The target was a DUF7736 domain-containing protein from Enterococcus: MTDQEKVIFSAYTSIYISSNISAMHEYIESKIKRTLFSHELIDPEVQKEIREKVSSDYNKIDVTERKKVERALYE

The starting binder was this nanobody, numbered sequentially along the chain: QVQLQESGGGLVQAGGSLRLSCAASGSTSIFYEMGWYRQAPGKQRELVAHSNIRGNTAYADSVKGRFTISRDNAKNTVYLQMNSLKPEDTAVYYCNAVLMRGLLGMVDYWGQGTQVTVSS

All structures and outcomes here were predicted computationally, and none was tested by experiment.

## Candidate 1

L99R/L104F changed two leucines in the binder's CDR3, neither in steady contact with the target. The candidate scored below its parent, the starting design, which was kept. It could not be placed reliably on the target, and the old contacts offered no explanation.

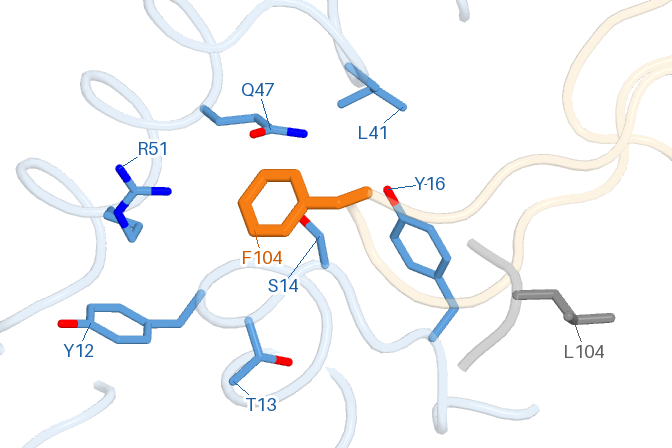
L104F laid onto the parent's pose near target S14, Y16 and Q47, with the old side chain gray, the new one orange and target residues blue. Only one of the repeated predictions is pictured each time, with dashes for its possible hydrogen bonds; only those that persist from model to model count as bonds in the text.

## Candidate 2

In E33W/M106I, the CDR1 glutamate had touched target F37 and hydrogen-bonded to S38, while the CDR3 methionine had rested against target Y16, S38, L41 and I42. This pair scored below the parent. No dependable binding position emerged. Tryptophan cannot accept hydrogen bonds as a carboxylate does, which may have mattered.

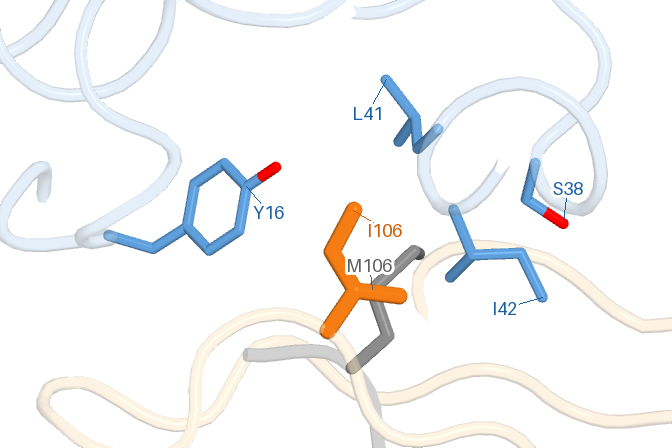
M106I beside target Y16, S38, L41 and I42.

## Candidate 3

N56R/L103Y replaced a CDR2 asparagine lying against target T35 and a CDR3 leucine touching target I15, L73 and Y74. It scored above the starting design and became the parent. Binder R56 still met target T35, whereas binder Y103 only grazed target I15. These contacts did not explain the gain, and neither substitution could be credited alone.

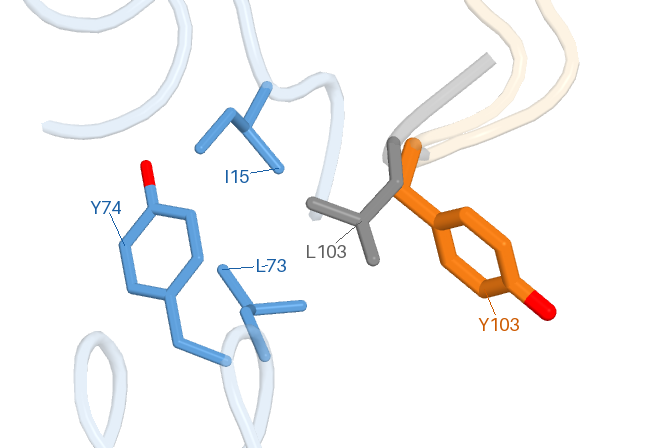
L103Y with target I15, L73 and Y74.

## Candidate 4

I53T/R56T put two threonines into CDR2, where the isoleucine had touched target I21, S22 and H25, and the arginine target T35. The result scored far below the parent. Its placement was uncertain, perhaps because the smaller side chains covered less of the target's surface.

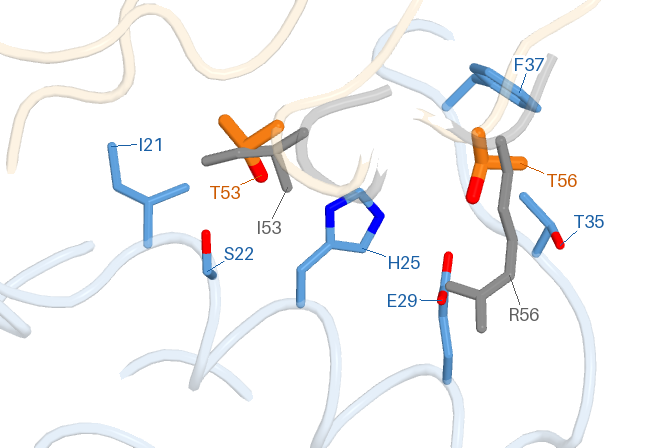
I53T/R56T near target I21, S22, H25 and T35.

## Candidate 5

T28S/L99R/L104F combined a CDR1 substitution with the earlier CDR3 pair, all at positions without lasting target contacts. The candidate scored below the parent. None of the new side chains engaged the target steadily either, so the contacts left the drop unexplained.

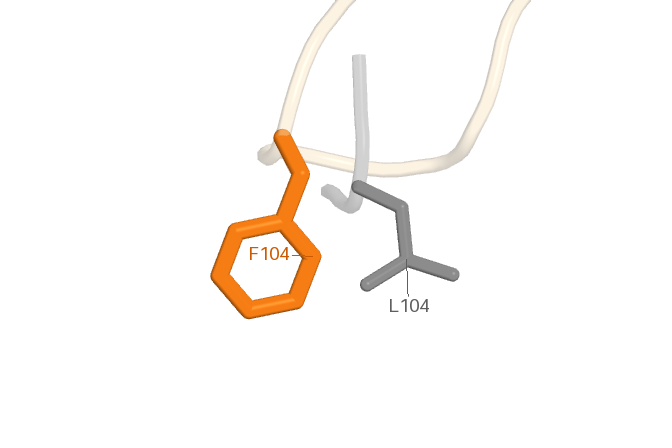
L104F, with no target residue close enough to be drawn.

## Candidate 6

I53S/L104F changed the isoleucine beside target I21, S22 and H25, along with the unengaged CDR3 leucine. It scored far below the parent, with no reliable model of the complex. As in candidate 4, a small polar residue at binder position 53 may have given up useful hydrophobic contact, though neither candidate tested that alone.

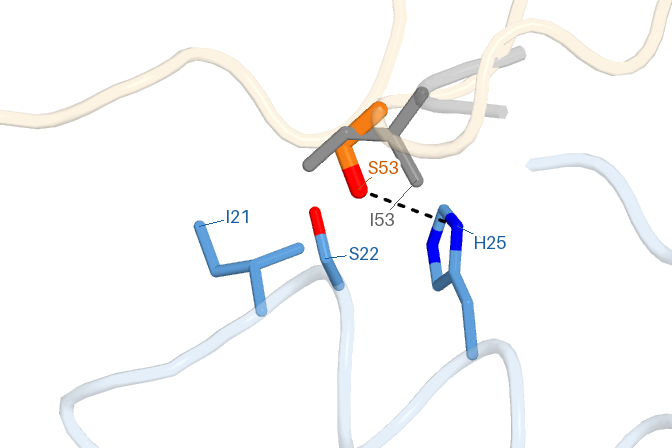
I53S beside target I21, S22 and H25.

## Candidate 7

Of the binder residues replaced in T28S/T57I/L104F, only T57 in CDR2 had reached the target, brushing its F37. The trio scored far below the parent. How it would sit on the target was unclear, and so faint an original contact could not account for the fall.

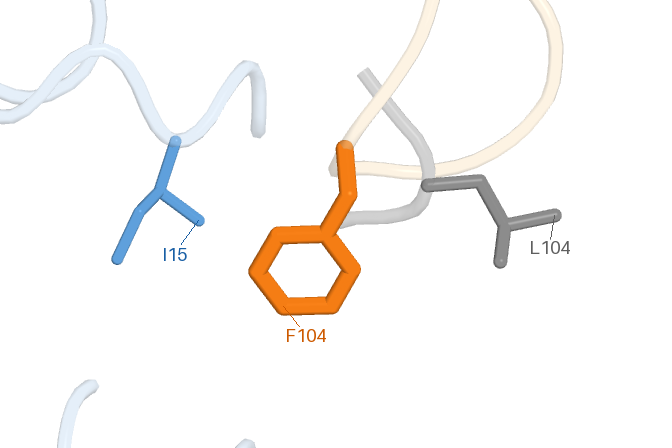
L104F near target I15.

## Candidate 8

Y32P/R56N restored the asparagine next to target T35 and replaced a CDR1 tyrosine that had touched target I21, S38 and L41 and hydrogen-bonded to H25. This candidate scored far below the parent and had no convincing placement. Because the starting design had accommodated N56, proline was the likelier cause: it removes the ring and hydroxyl and also constrains the backbone.

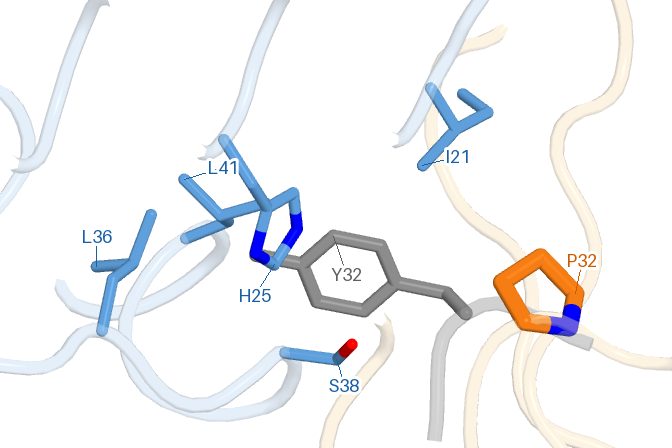
Y32P among target I21, H25, L36, S38 and L41.

## Candidate 9

H50T/M106H altered a CDR2 histidine resting on target F37 and the methionine, which in this parent touched target S38 and L41. Together they scored far below the parent. The modelled complex was unreliable. Threonine may have been too short to reach the target's phenyl ring, and histidine may have fitted poorly where a flexible chain had been.

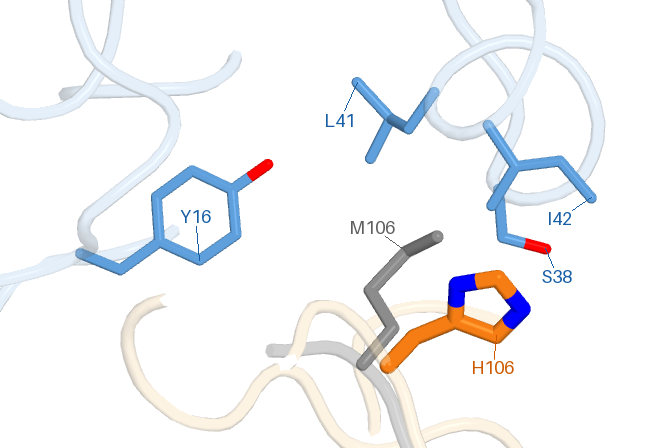
M106H with target Y16, S38, L41 and I42.

## Candidate 10

N52A/I53M/G105P spanned CDR2 and CDR3. The asparagine had touched target F37 and hydrogen-bonded to target H25 and the L36 backbone. The isoleucine had met target I21, S22 and H25, and the glycine had skimmed target Y16. The candidate scored far below the parent, leaving no trustworthy contacts to inspect. Alanine's lack of side-chain hydrogen bonds and proline's stiffening of CDR3 were both plausible causes.

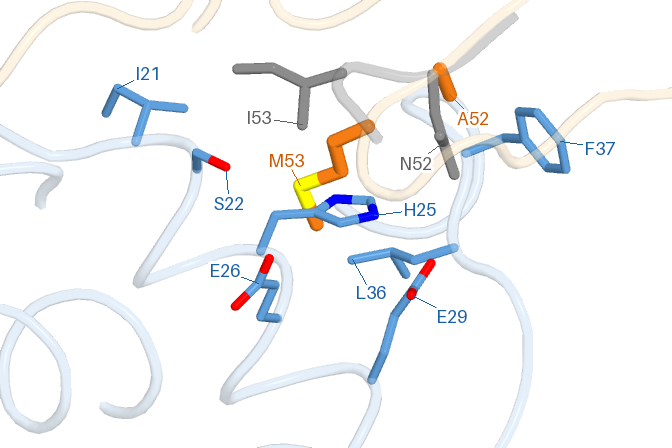
N52A/I53M laid onto the parent's pose near target I21, H25, L36 and F37.

## Candidate 11

E33D/R56I/M106Q changed the glutamate bonded to target S38, the arginine on target T35 and the methionine against target S38 and L41. It scored far below the parent, and its orientation was unresolved. Aspartate keeps the charge but is one carbon shorter, so it may have missed the hydrogen bonds. The other substitutions could also have contributed.

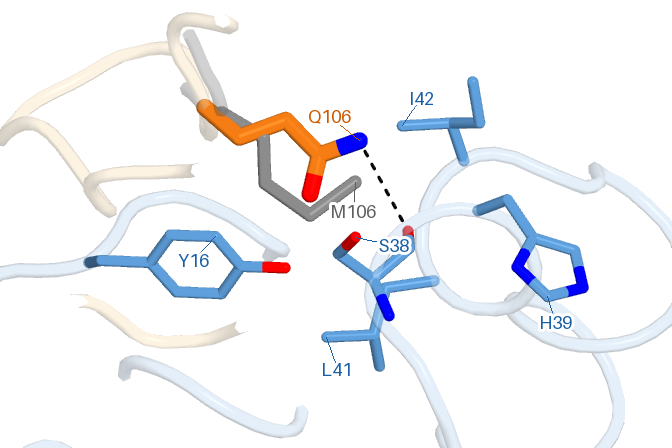
M106Q near target Y16, S38, L41 and I42.

## Candidate 12

Y32H/N52H substituted two binder residues that had both hydrogen-bonded to target H25, the asparagine also bonding to the target's L36 backbone. The double histidine scored far below the parent. It could not be positioned with confidence. Histidine can form hydrogen bonds, but its polar atoms probably lay at unsuitable distances or angles here.

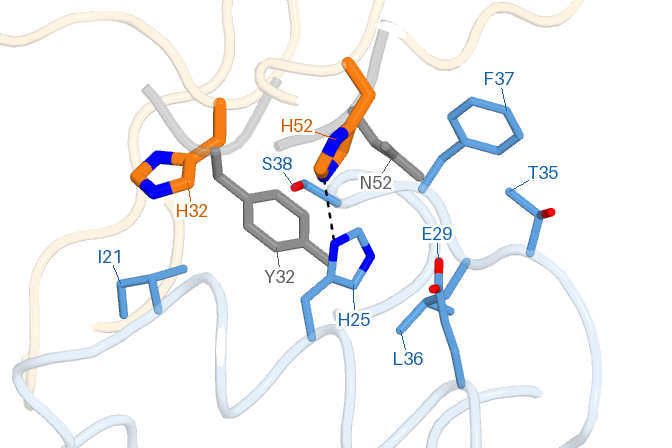
Y32H/N52H with target H25, L36, F37 and S38.

## Candidate 13

L99R/L104F/G105S changed the two unengaged CDR3 leucines and the glycine that lightly touched target Y16. Scoring above the parent, it took over that role, with N56R/L103Y retained. Binder F104 now lay against target S14, binder R99 and S105 made no steady contact, and binder V98 lost its contact with target S38.

L99R/L104F had scored below the parent in candidates 1 and 5, so context evidently mattered. Serine may have favored a loop shape that brought the phenylalanine to the target, but G105S was never tested alone.

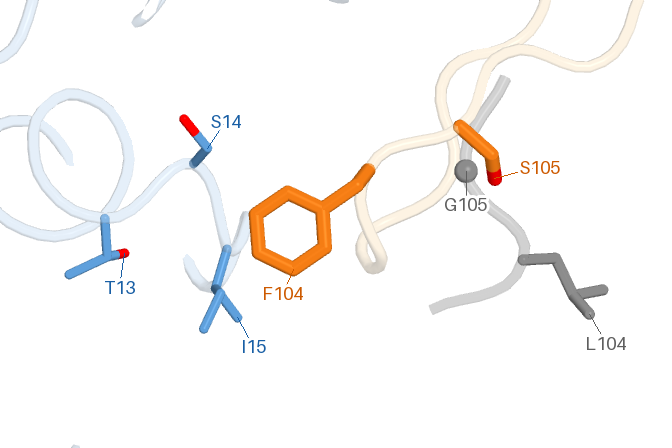
L104F/G105S near target T13, S14 and I15, with the old binder laid onto the new pose.

## Candidate 14

M100V/R101F/F104Y fell within CDR3. The methionine had touched target Y16, I21 and M24, the arginine had no steady partner, and the phenylalanine had met target S14. This set scored far below the parent and gave no reliable complex. Short, branched valine may have failed to reach the hydrophobic patch that methionine covered, although either new aromatic residue could have shared the blame.

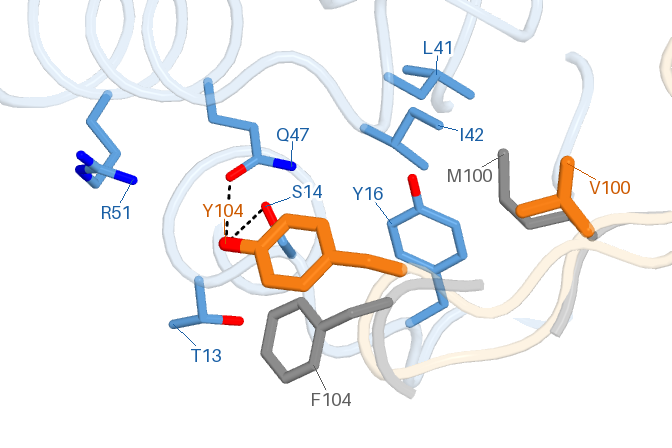
M100V/F104Y near target S14, Y16, L41 and Q47.

## Candidate 15

R54Y/R56N removed two CDR2 arginines. The first had touched target H25, hydrogen-bonded to target S22 and formed a salt bridge with target E26, while the second had leaned on target T35. The pair scored far below the parent. Its binding position was uncertain, and losing positive charge beside an acidic stretch of helix was a likely factor.

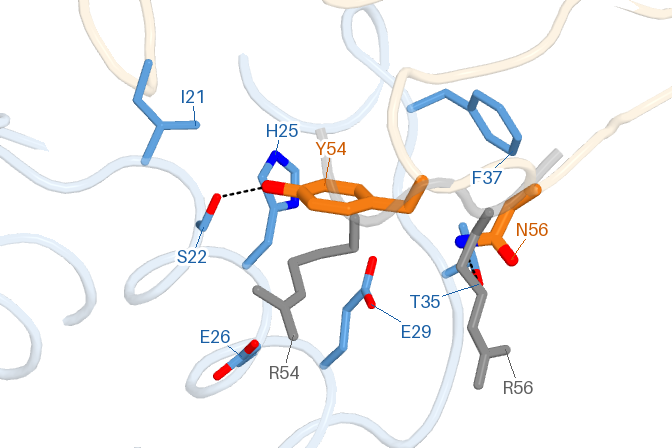
R54Y/R56N with target S22, H25, E26, E29 and T35.

## Candidate 16

T57I/M106K replaced the threonine that brushed target F37 and the methionine touching target S38, L41 and I42. It scored above the parent, and both substitutions were carried forward. Binder I57 still only grazed target F37, while binder K106 kept the contacts with target S38 and I42, plausibly because its long, flexible chain resembles methionine's.

Elsewhere, binder Y32 and N52 gave up their hydrogen bonds to target H25. Y32 left target I21, met target F37 and bonded to the target's L36 backbone, while N52 gained a bond to target T35. This shift toward the target's loop may have produced the gain.

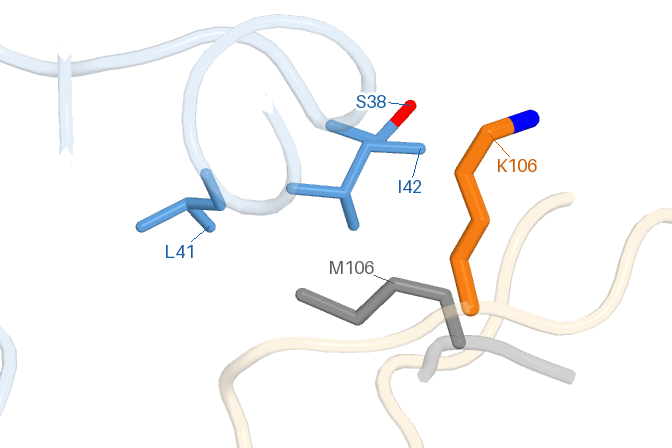
M106K beside target S38, L41 and I42.

## Candidate 17

V98Y/K106Q changed the CDR3 valine, back against target S38 in this parent, and the lysine on target S38 and I42. The candidate scored far below the parent, with no dependable placement. Tyrosine may have crowded the space that valine had filled, but its effect could not be separated from glutamine's.

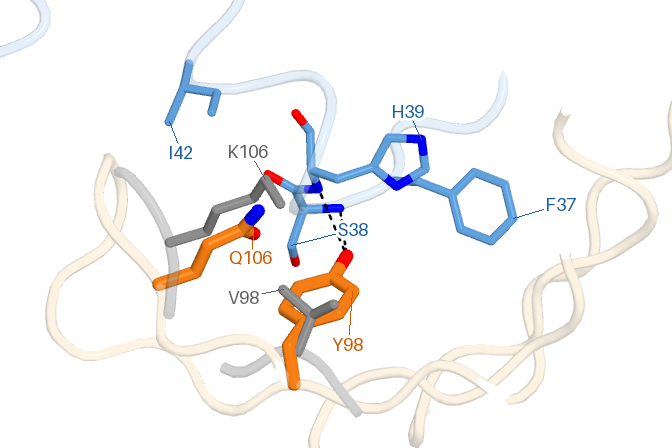
V98Y/K106Q near target F37, S38, H39 and I42.

## The resulting design

Candidate 16 was the best overall, carrying N56R/T57I/L99R/L103Y/L104F/G105S/M106K. It scored far above the starting design, and its interface was predicted with moderate confidence.

Its sequence was: QVQLQESGGGLVQAGGSLRLSCAASGSTSIFYEMGWYRQAPGKQRELVAHSNIRGRIAYADSVKGRFTISRDNAKNTVYLQMNSLKPEDTAVYYCNAVRMRGYFSKVDYWGQGTQVTVSS

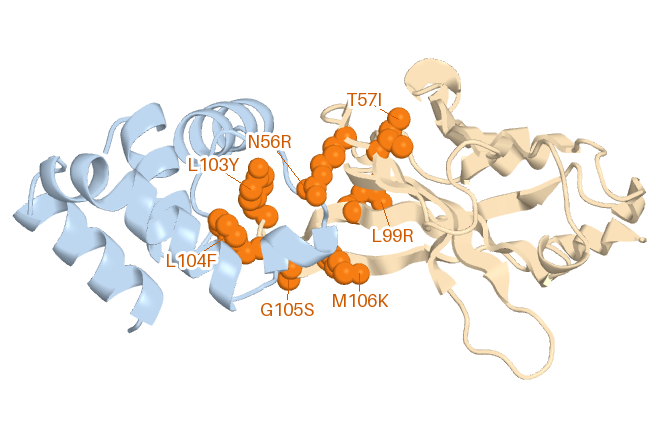
The whole final complex, with the target pale blue, the binder pale orange and side chains that differ from the start as orange spheres.

Several modelled contacts had moved along the way. Binder Y103, once at the margin, now lay among target Y16, I21, M24, I28 and L41 and hydrogen-bonded to target H25. Binder M100 had shifted to target S38 and L41, and binder I53 was no longer among the main contacts.

## What the predictions favored

The predictions favored a binder that held the target's T35 to S38 segment through both hydrogen bonds and close packing. On the binder, that meant tyrosine at 32 and asparagine at 52 for the target's L36 backbone, glutamate at 33 for target S38, and H50 and A58 against target F37. Long, positive side chains suited binder positions 54 and 56, whose arginines ended in salt bridges with target E29 and E40, respectively.

In CDR3, the favored arrangement had a compact valine at 98, a flexible methionine at 100 and a long, unbranched lysine or methionine at 106. Aromatic rings completed it, with binder Y103 in the target's hydrophobic patch and binder F104 against target S10, S14, M24 and Q47.

The predictions argued against shortening or reshaping the binder's hydrogen-bonding residues at 32, 33 and 52, removing its CDR2 arginines, or placing small polar residues at 50 or 53. Candidates with tyrosine at 98, valine at 100, or isoleucine, histidine or glutamine at 106 also scored below their parents. Every candidate carried several substitutions, so these preferences were inferred from combinations, and a residue that scored poorly in one setting could still belong in another.